A tryptophan, set in a loop beside a valine and a leucine, is the most distinctive residue of this site on the hydrogenase maturation factor HypA from Actinomycetota. The binder is a 77-residue minibinder that faces the site with two helices. Every structure and binding effect described here is computed, and none has been measured.

Target sequence: MHELALCRSIARIAEQHRAGRGVERVGVRLGALRQAVPEALERCWSVVTRGTGLAGSALVFEIVPLVVRCTACGSRTRLREVWLRCDACGSVDVDVVAGDEFVLTYLDLADDAGCAVDAGRAARPGGGH

Starting binder: SEELFRRVLRLARRMQRIAEGYSKEDQKEVLQVRKVLLRNSQEMTEDTIEEVASMIAGFKNKRLARKIYRAFKDFLQ

Each round mutates the reference, the best design so far, and is compared with it. Mutations always refer to the binder.

## Round 1: Along the first helix

What does E2A+F5Y+A19L do, given that binder E2 forms a salt bridge with target R34, F5 rests against target R34 and D100, and A19 touches the target's tryptophan, W83?

The variant comes out far behind in the prediction, with no dependable placement on the target. Losing the salt bridge or crowding either of the other positions could be responsible, but the three changes cannot be separated.

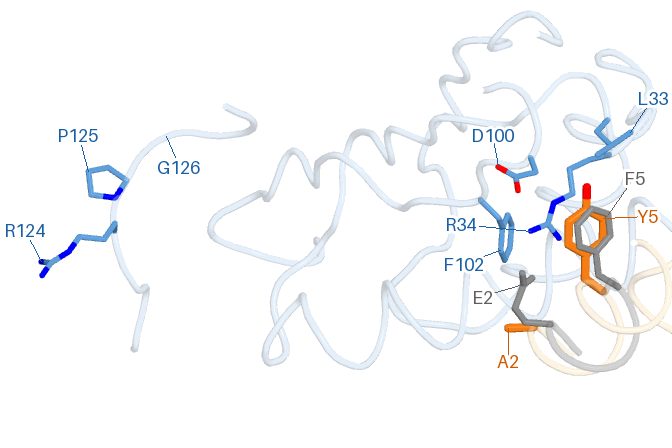
F5Y and E2A near target L33, R34 and D100, with old side chains gray, new ones orange and target residues blue. Throughout, dashed lines are the polar contacts of just the one model drawn; a bond that most other predictions lack is treated as absent in the text.

## Round 2: Proline at 9

Binder L9, in the first helix, lies against target L33. How does L9P fare?

It is expected to hurt badly, and the model cannot settle on a complex. Proline lacks the backbone NH that a helix uses for hydrogen bonding, so it probably distorts the helix itself.

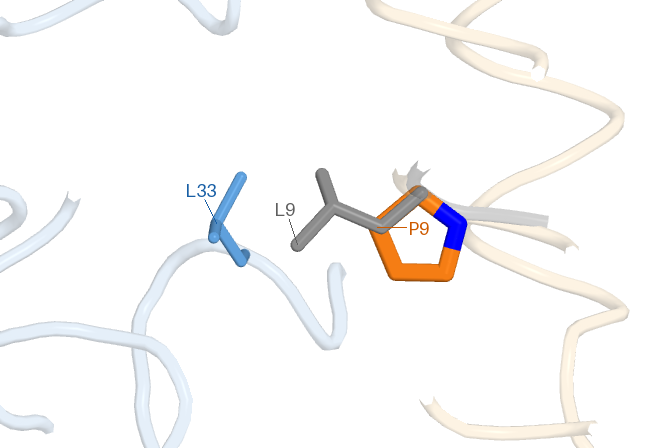
L9P beside target L33, with the variant laid onto the earlier design's pose.

## Round 3: A ring at 38

In the second helix, binder L38 touches target V82. What follows from L38F?

The prediction is about level, so the reference stands. F38 reaches target L33 as well as V82, while binder L9 loses its hold on L33. The ring may simply trade one hydrophobic contact for another.

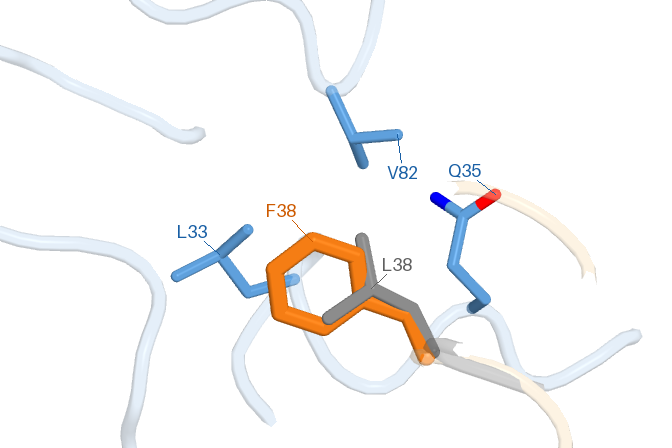
L38F among target L33, Q35 and V82.

## Round 4: Positions 9, 16 and 17

Binder L9 touches target L33. Binder Q16 nestles against target W83, L84 and V92 and hydrogen-bonds to the L84 backbone, and binder R17 pairs with target D93. What about L9F+Q16M+R17Y?

This set falls far behind, and its predicted pose is unreliable. Methionine cannot replace the amide's hydrogen bond, nor tyrosine the salt bridge. Either loss might matter, as might the extra bulk at 9.

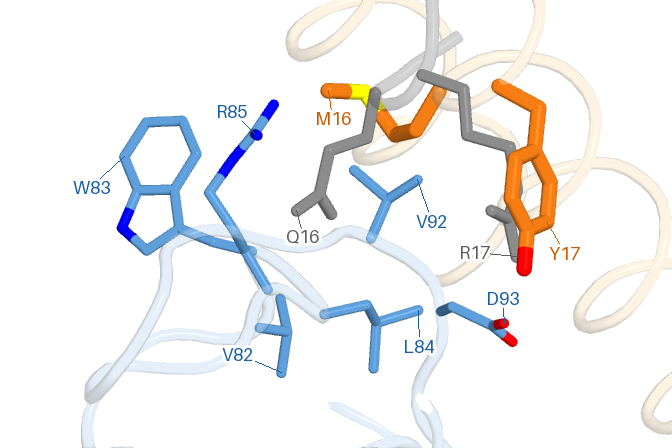
Q16M and R17Y near target W83, L84, V92 and D93.

## Round 5: Positions 5, 17 and 34

Binder F5 lies on target R34 and D100, and binder R17 pairs with target D93. The binder's own R34, in the second helix, leans on target W83 and hydrogen-bonds to the V82 backbone. How does F5L+R17Q+R34Y compare?

It comes out behind in the prediction. Y34 keeps the hydrogen bond and covers target V82 and W83, but L5 only grazes its former partners and Q17 gives up the salt bridge. The thinner contacts along the first helix are a plausible cause, though no mutation is isolated.

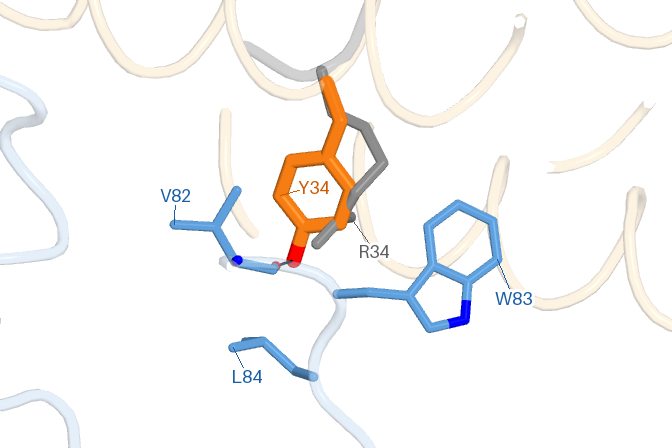
R34Y beside target V82, W83 and L84.

## Round 6: Lysine at 5

Binder F5 sits against target R34 and D100. What happens with F5K alone?

A large loss is predicted, and no binding pose can be trusted. Although lysine could in principle pair with target D100, it also brings a positive charge toward target R34 and removes a broad, flat surface. The ring probably suits this spot better.

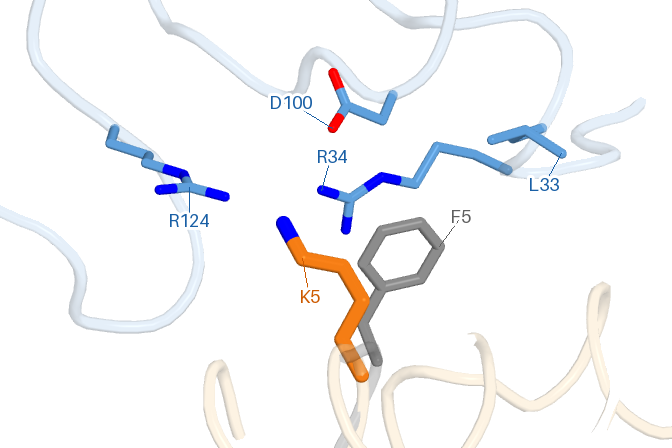
F5K near target L33, R34 and D100, with the variant laid onto the earlier design's pose.

## Round 7: Charge at 2

What is the effect of E2K, which reverses the charge that pairs with target R34?

It is expected to hurt greatly, leaving the binder's position uncertain. An attraction to the arginine likely becomes a repulsion. With only one mutation involved, this is direct support for preferring the acid.

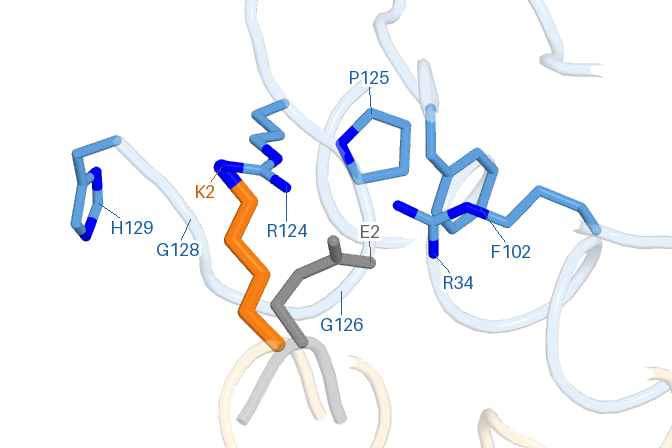
E2K near target R34 and F102, with the variant laid onto the earlier design's pose.

## Round 8: Positions 2, 5 and 13

Binder E2 pairs with target R34, and F5 lies on target R34 and D100. Binder R13 runs along target L84 and V94, hydrogen-bonding to the V94 backbone. Where does E2L+F5Y+R13I land?

It lands far behind in the prediction, without a convincing complex. Leucine and isoleucine cannot make the polar links of the residues they replace. As in round 1, the acid at 2 is gone and tyrosine occupies 5, so the blame remains unassigned.

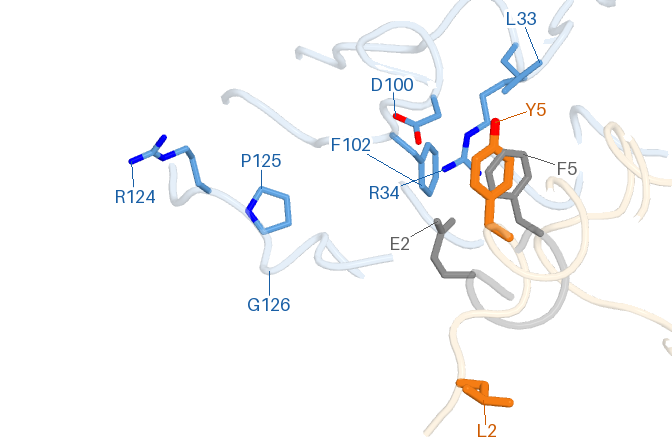
F5Y and E2L near target L33, R34 and D100.

## Round 9: Positions 6, 28 and 42

Binder R6 pairs with target D100 but sits near the like-charged target R34. Binder K28 has no lasting target contact, and Q42, in a loop, touches target L6 and F102. What does R6K+K28Q+Q42E change?

The predicted outcome hardly moves, and the reference stays. K6 and Q28 make no lasting contact, while E42 keeps target L6 and gains a salt bridge to target R34. Gains and losses may cancel.

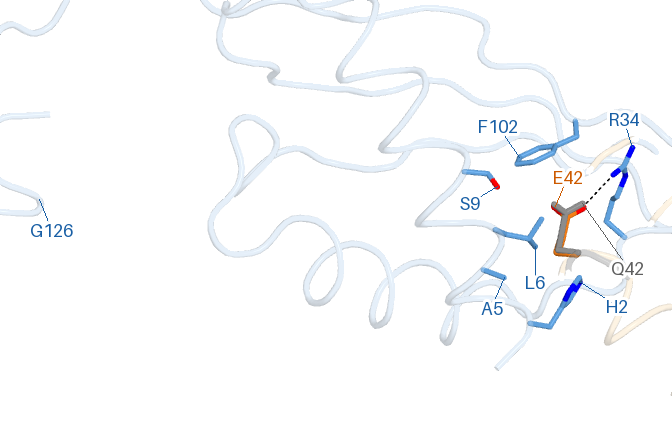
Q42E near target L6, R34 and F102.

## Round 10: Positions 20, 38 and 39

Binder E20 lies against target V92, and L38 against target V82. Binder R39 touches target Q35 and makes a backbone hydrogen bond to target H2. How does E20L+L38F+R39A do?

It comes out ahead in the prediction and becomes the reference. L20 sits on target V92, F38 spans target L33, Q35 and V82, and A39 only brushes the surface. Binder R13 adds a hydrogen bond to the target's V92 backbone.

Leucine should suit a valine neighbour better than glutamate does, and alanine removes a positive charge near target R34. Since L38F alone was neutral, the gain probably needs at least one of its companions.

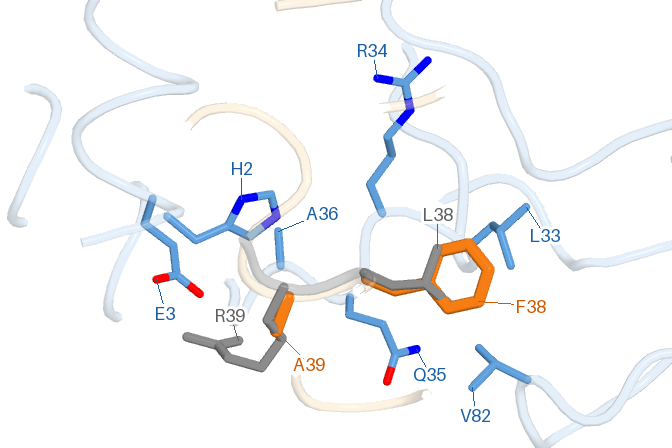
L38F and R39A near target H2, L33, Q35 and V82.

## Round 11: Positions 1, 13 and 42

Binder S1 has no regular partner. Binder R13 touches target L84 and bonds to the V92 and V94 backbones, while Q42 now rests on target A5 and L6. What comes of S1P+R13Q+Q42R?

The variant trails by a wide margin in the prediction, and its placement is doubtful. Glutamine may be too short for the backbone bonds, and arginine at 42 may be repelled by target R34. Neither explanation is tested alone.

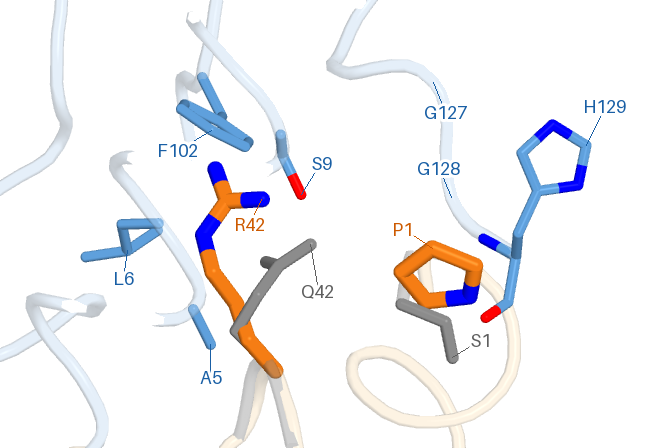
Q42R and S1P with target A5, L6, S9 and F102, the variant laid onto the earlier design's pose.

## Round 12: Methionine at 34

Binder R34 lies across target V82 and W83 and hydrogen-bonds to the V82 backbone. What does R34M do?

It is expected to help, and is carried into the new reference. M34 keeps both packing partners but gives up the hydrogen bond. A flexible, uncharged chain probably fits this hydrophobic patch without the cost of partly burying a charge.

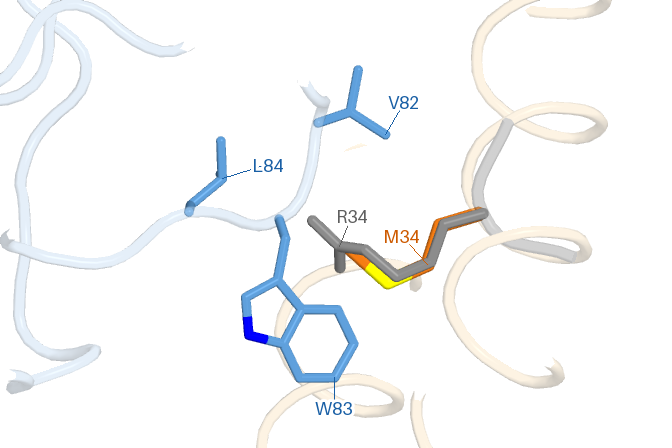
R34M against target V82, W83 and L84.

## Round 13: The loop at 43

Binder E43 forms a salt bridge with target R8. How does E43M compare?

The prediction is essentially unchanged, and E43 stays. M43 settles against target A5 instead, so a small hydrophobic contact seems worth about as much as this salt bridge.

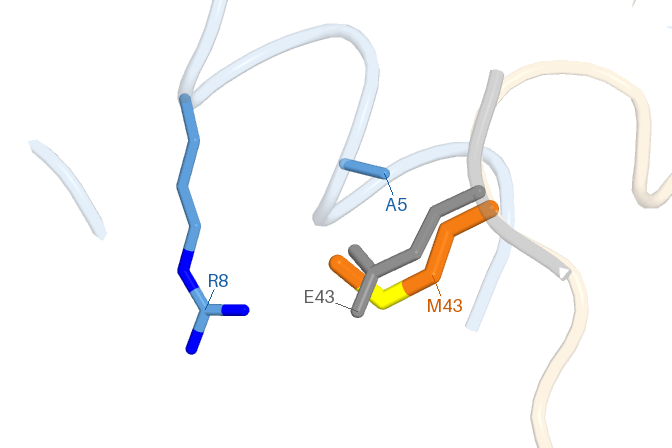
E43M near target A5 and R8.

## Round 14: Histidine at 40

Binder N40, late in the second helix, only skims target H2. What about N40H?

The two designs tie in the prediction, so the reference holds. H40 packs against target H2, but binder F38 loses target Q35 and binder A39 loses a backbone hydrogen bond it has with H2 in the reference. These shifts may offset each other.

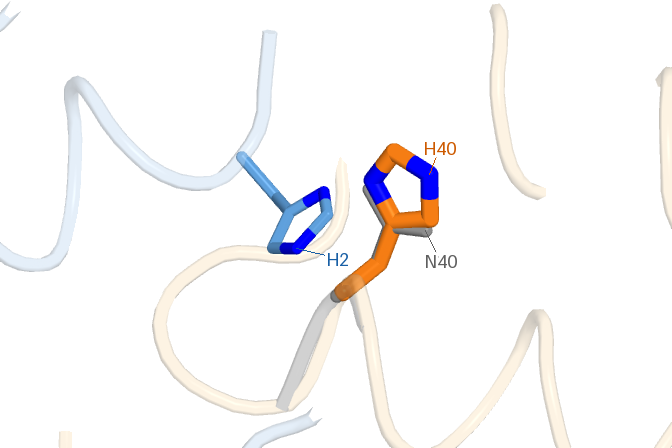
N40H beside target H2.

## Round 15: Serine at 9

By now binder L9 has only slight contact with target L33 and L84. What is expected of L9S?

It neither helps nor hurts noticeably in the prediction, and is not kept. S9 has no steady partner, and binder R6 loses its bridge to target D100 along with its closeness to target R34. Leucine appears dispensable here, which supports a backbone explanation for the proline result.

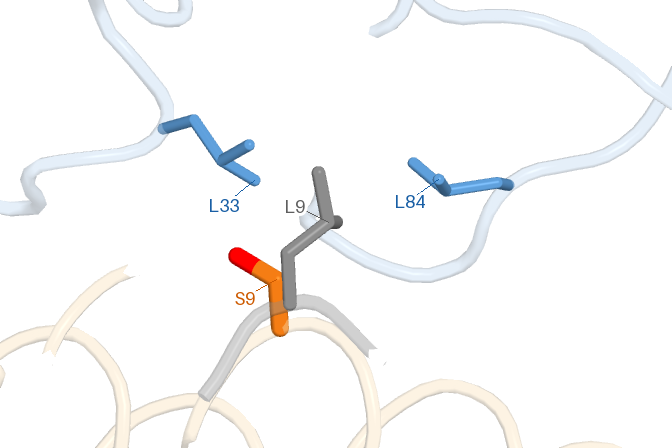
L9S near target L33 and L84.

## Round 16: Positions 5, 9 and 38

Binder F5 covers target L33, R34 and D100, L9 grazes target L33 and L84, and F38 spans target L33, Q35 and V82. How does F5S+L9M+F38H fare?

The combination is expected to hurt. S5 hydrogen-bonds to target R34, M9 reaches target V96, and H38 retains target L33 and V82. However, the salt bridges of binder E2 and R6 disappear. Replacing both phenylalanines with polar residues may loosen the packing around target L33, though the individual effects are unknown.

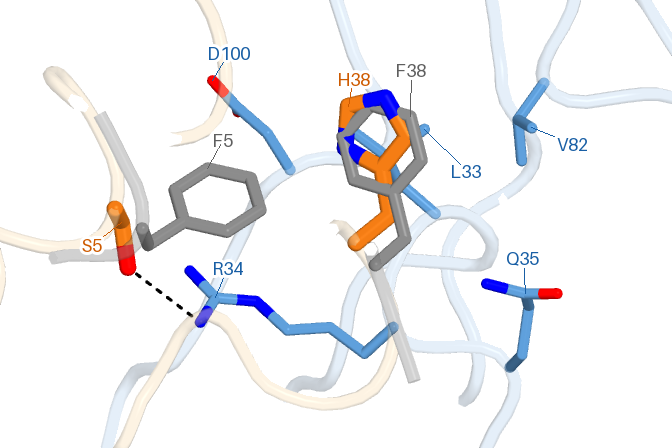
F38H and F5S among target L33, R34, Q35, V82 and D100.

## Round 17: Positions 31, 34 and 42

Binder L31 and M34 both lie on target V82 and W83. Binder Q42 touches target A5, L6 and F102 and hydrogen-bonds to target S9. What does L31F+M34F+Q42N bring?

It comes out far behind in the prediction. Both rings still contact target V82 and W83, while N42 touches only target H2 and L6. Binder K35 loses its salt bridge to target E81, and binder R13 its bond to the target's V92 backbone. The paired rings may shift the helices, or asparagine may be too short.

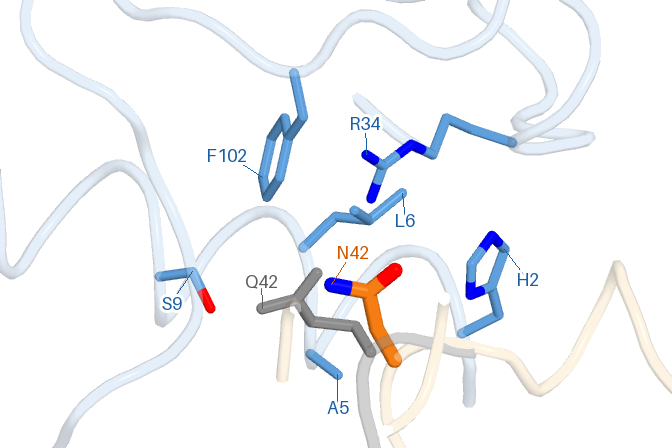
Q42N near target H2, A5, L6, S9 and F102.

## The resulting design

The best design is the round 12 reference, carrying E20L+R34M+L38F+R39A. It comes out far ahead of the start in the prediction, with a confidently modelled interface.

Final binder: SEELFRRVLRLARRMQRIALGYSKEDQKEVLQVMKVLFANSQEMTEDTIEEVASMIAGFKNKRLARKIYRAFKDFLQ

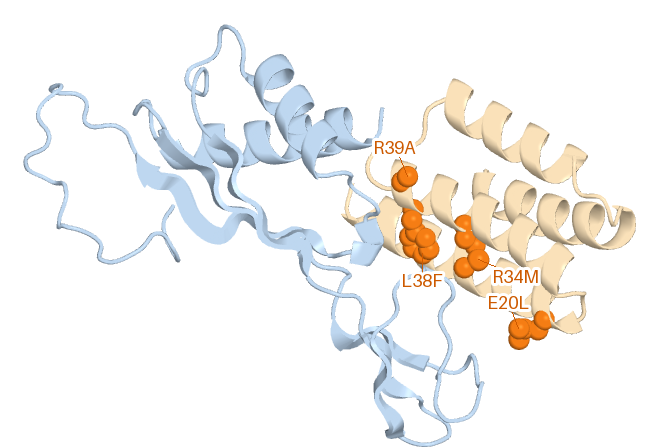
The whole final complex, with the target pale blue, the binder pale orange and the side chains that differ from the start as orange spheres.

## What the target wants

The predictions favor hydrophobic cover for target V82 and W83, supplied by binder L31, M34 and F38, with methionine preferred over arginine at 34. L20 against target V92 and a small residue at 39 belong to the best design, but their separate value is unknown.

Near target R34 and D100, the predictions favor an acid at binder position 2 and phenylalanine at 5. Binder R13 and Q16, which bond to the target backbone, and R17, which pairs with target D93, look worth keeping, although they were changed only in combinations. Binder Q42 and K35 complete the polar contacts with target S9 and E81.

Binder positions 9, 40 and 43 tolerate some change. The predictions argue against lysine at 2 or 5, proline within the first helix and, less certainly, phenylalanines at both 31 and 34.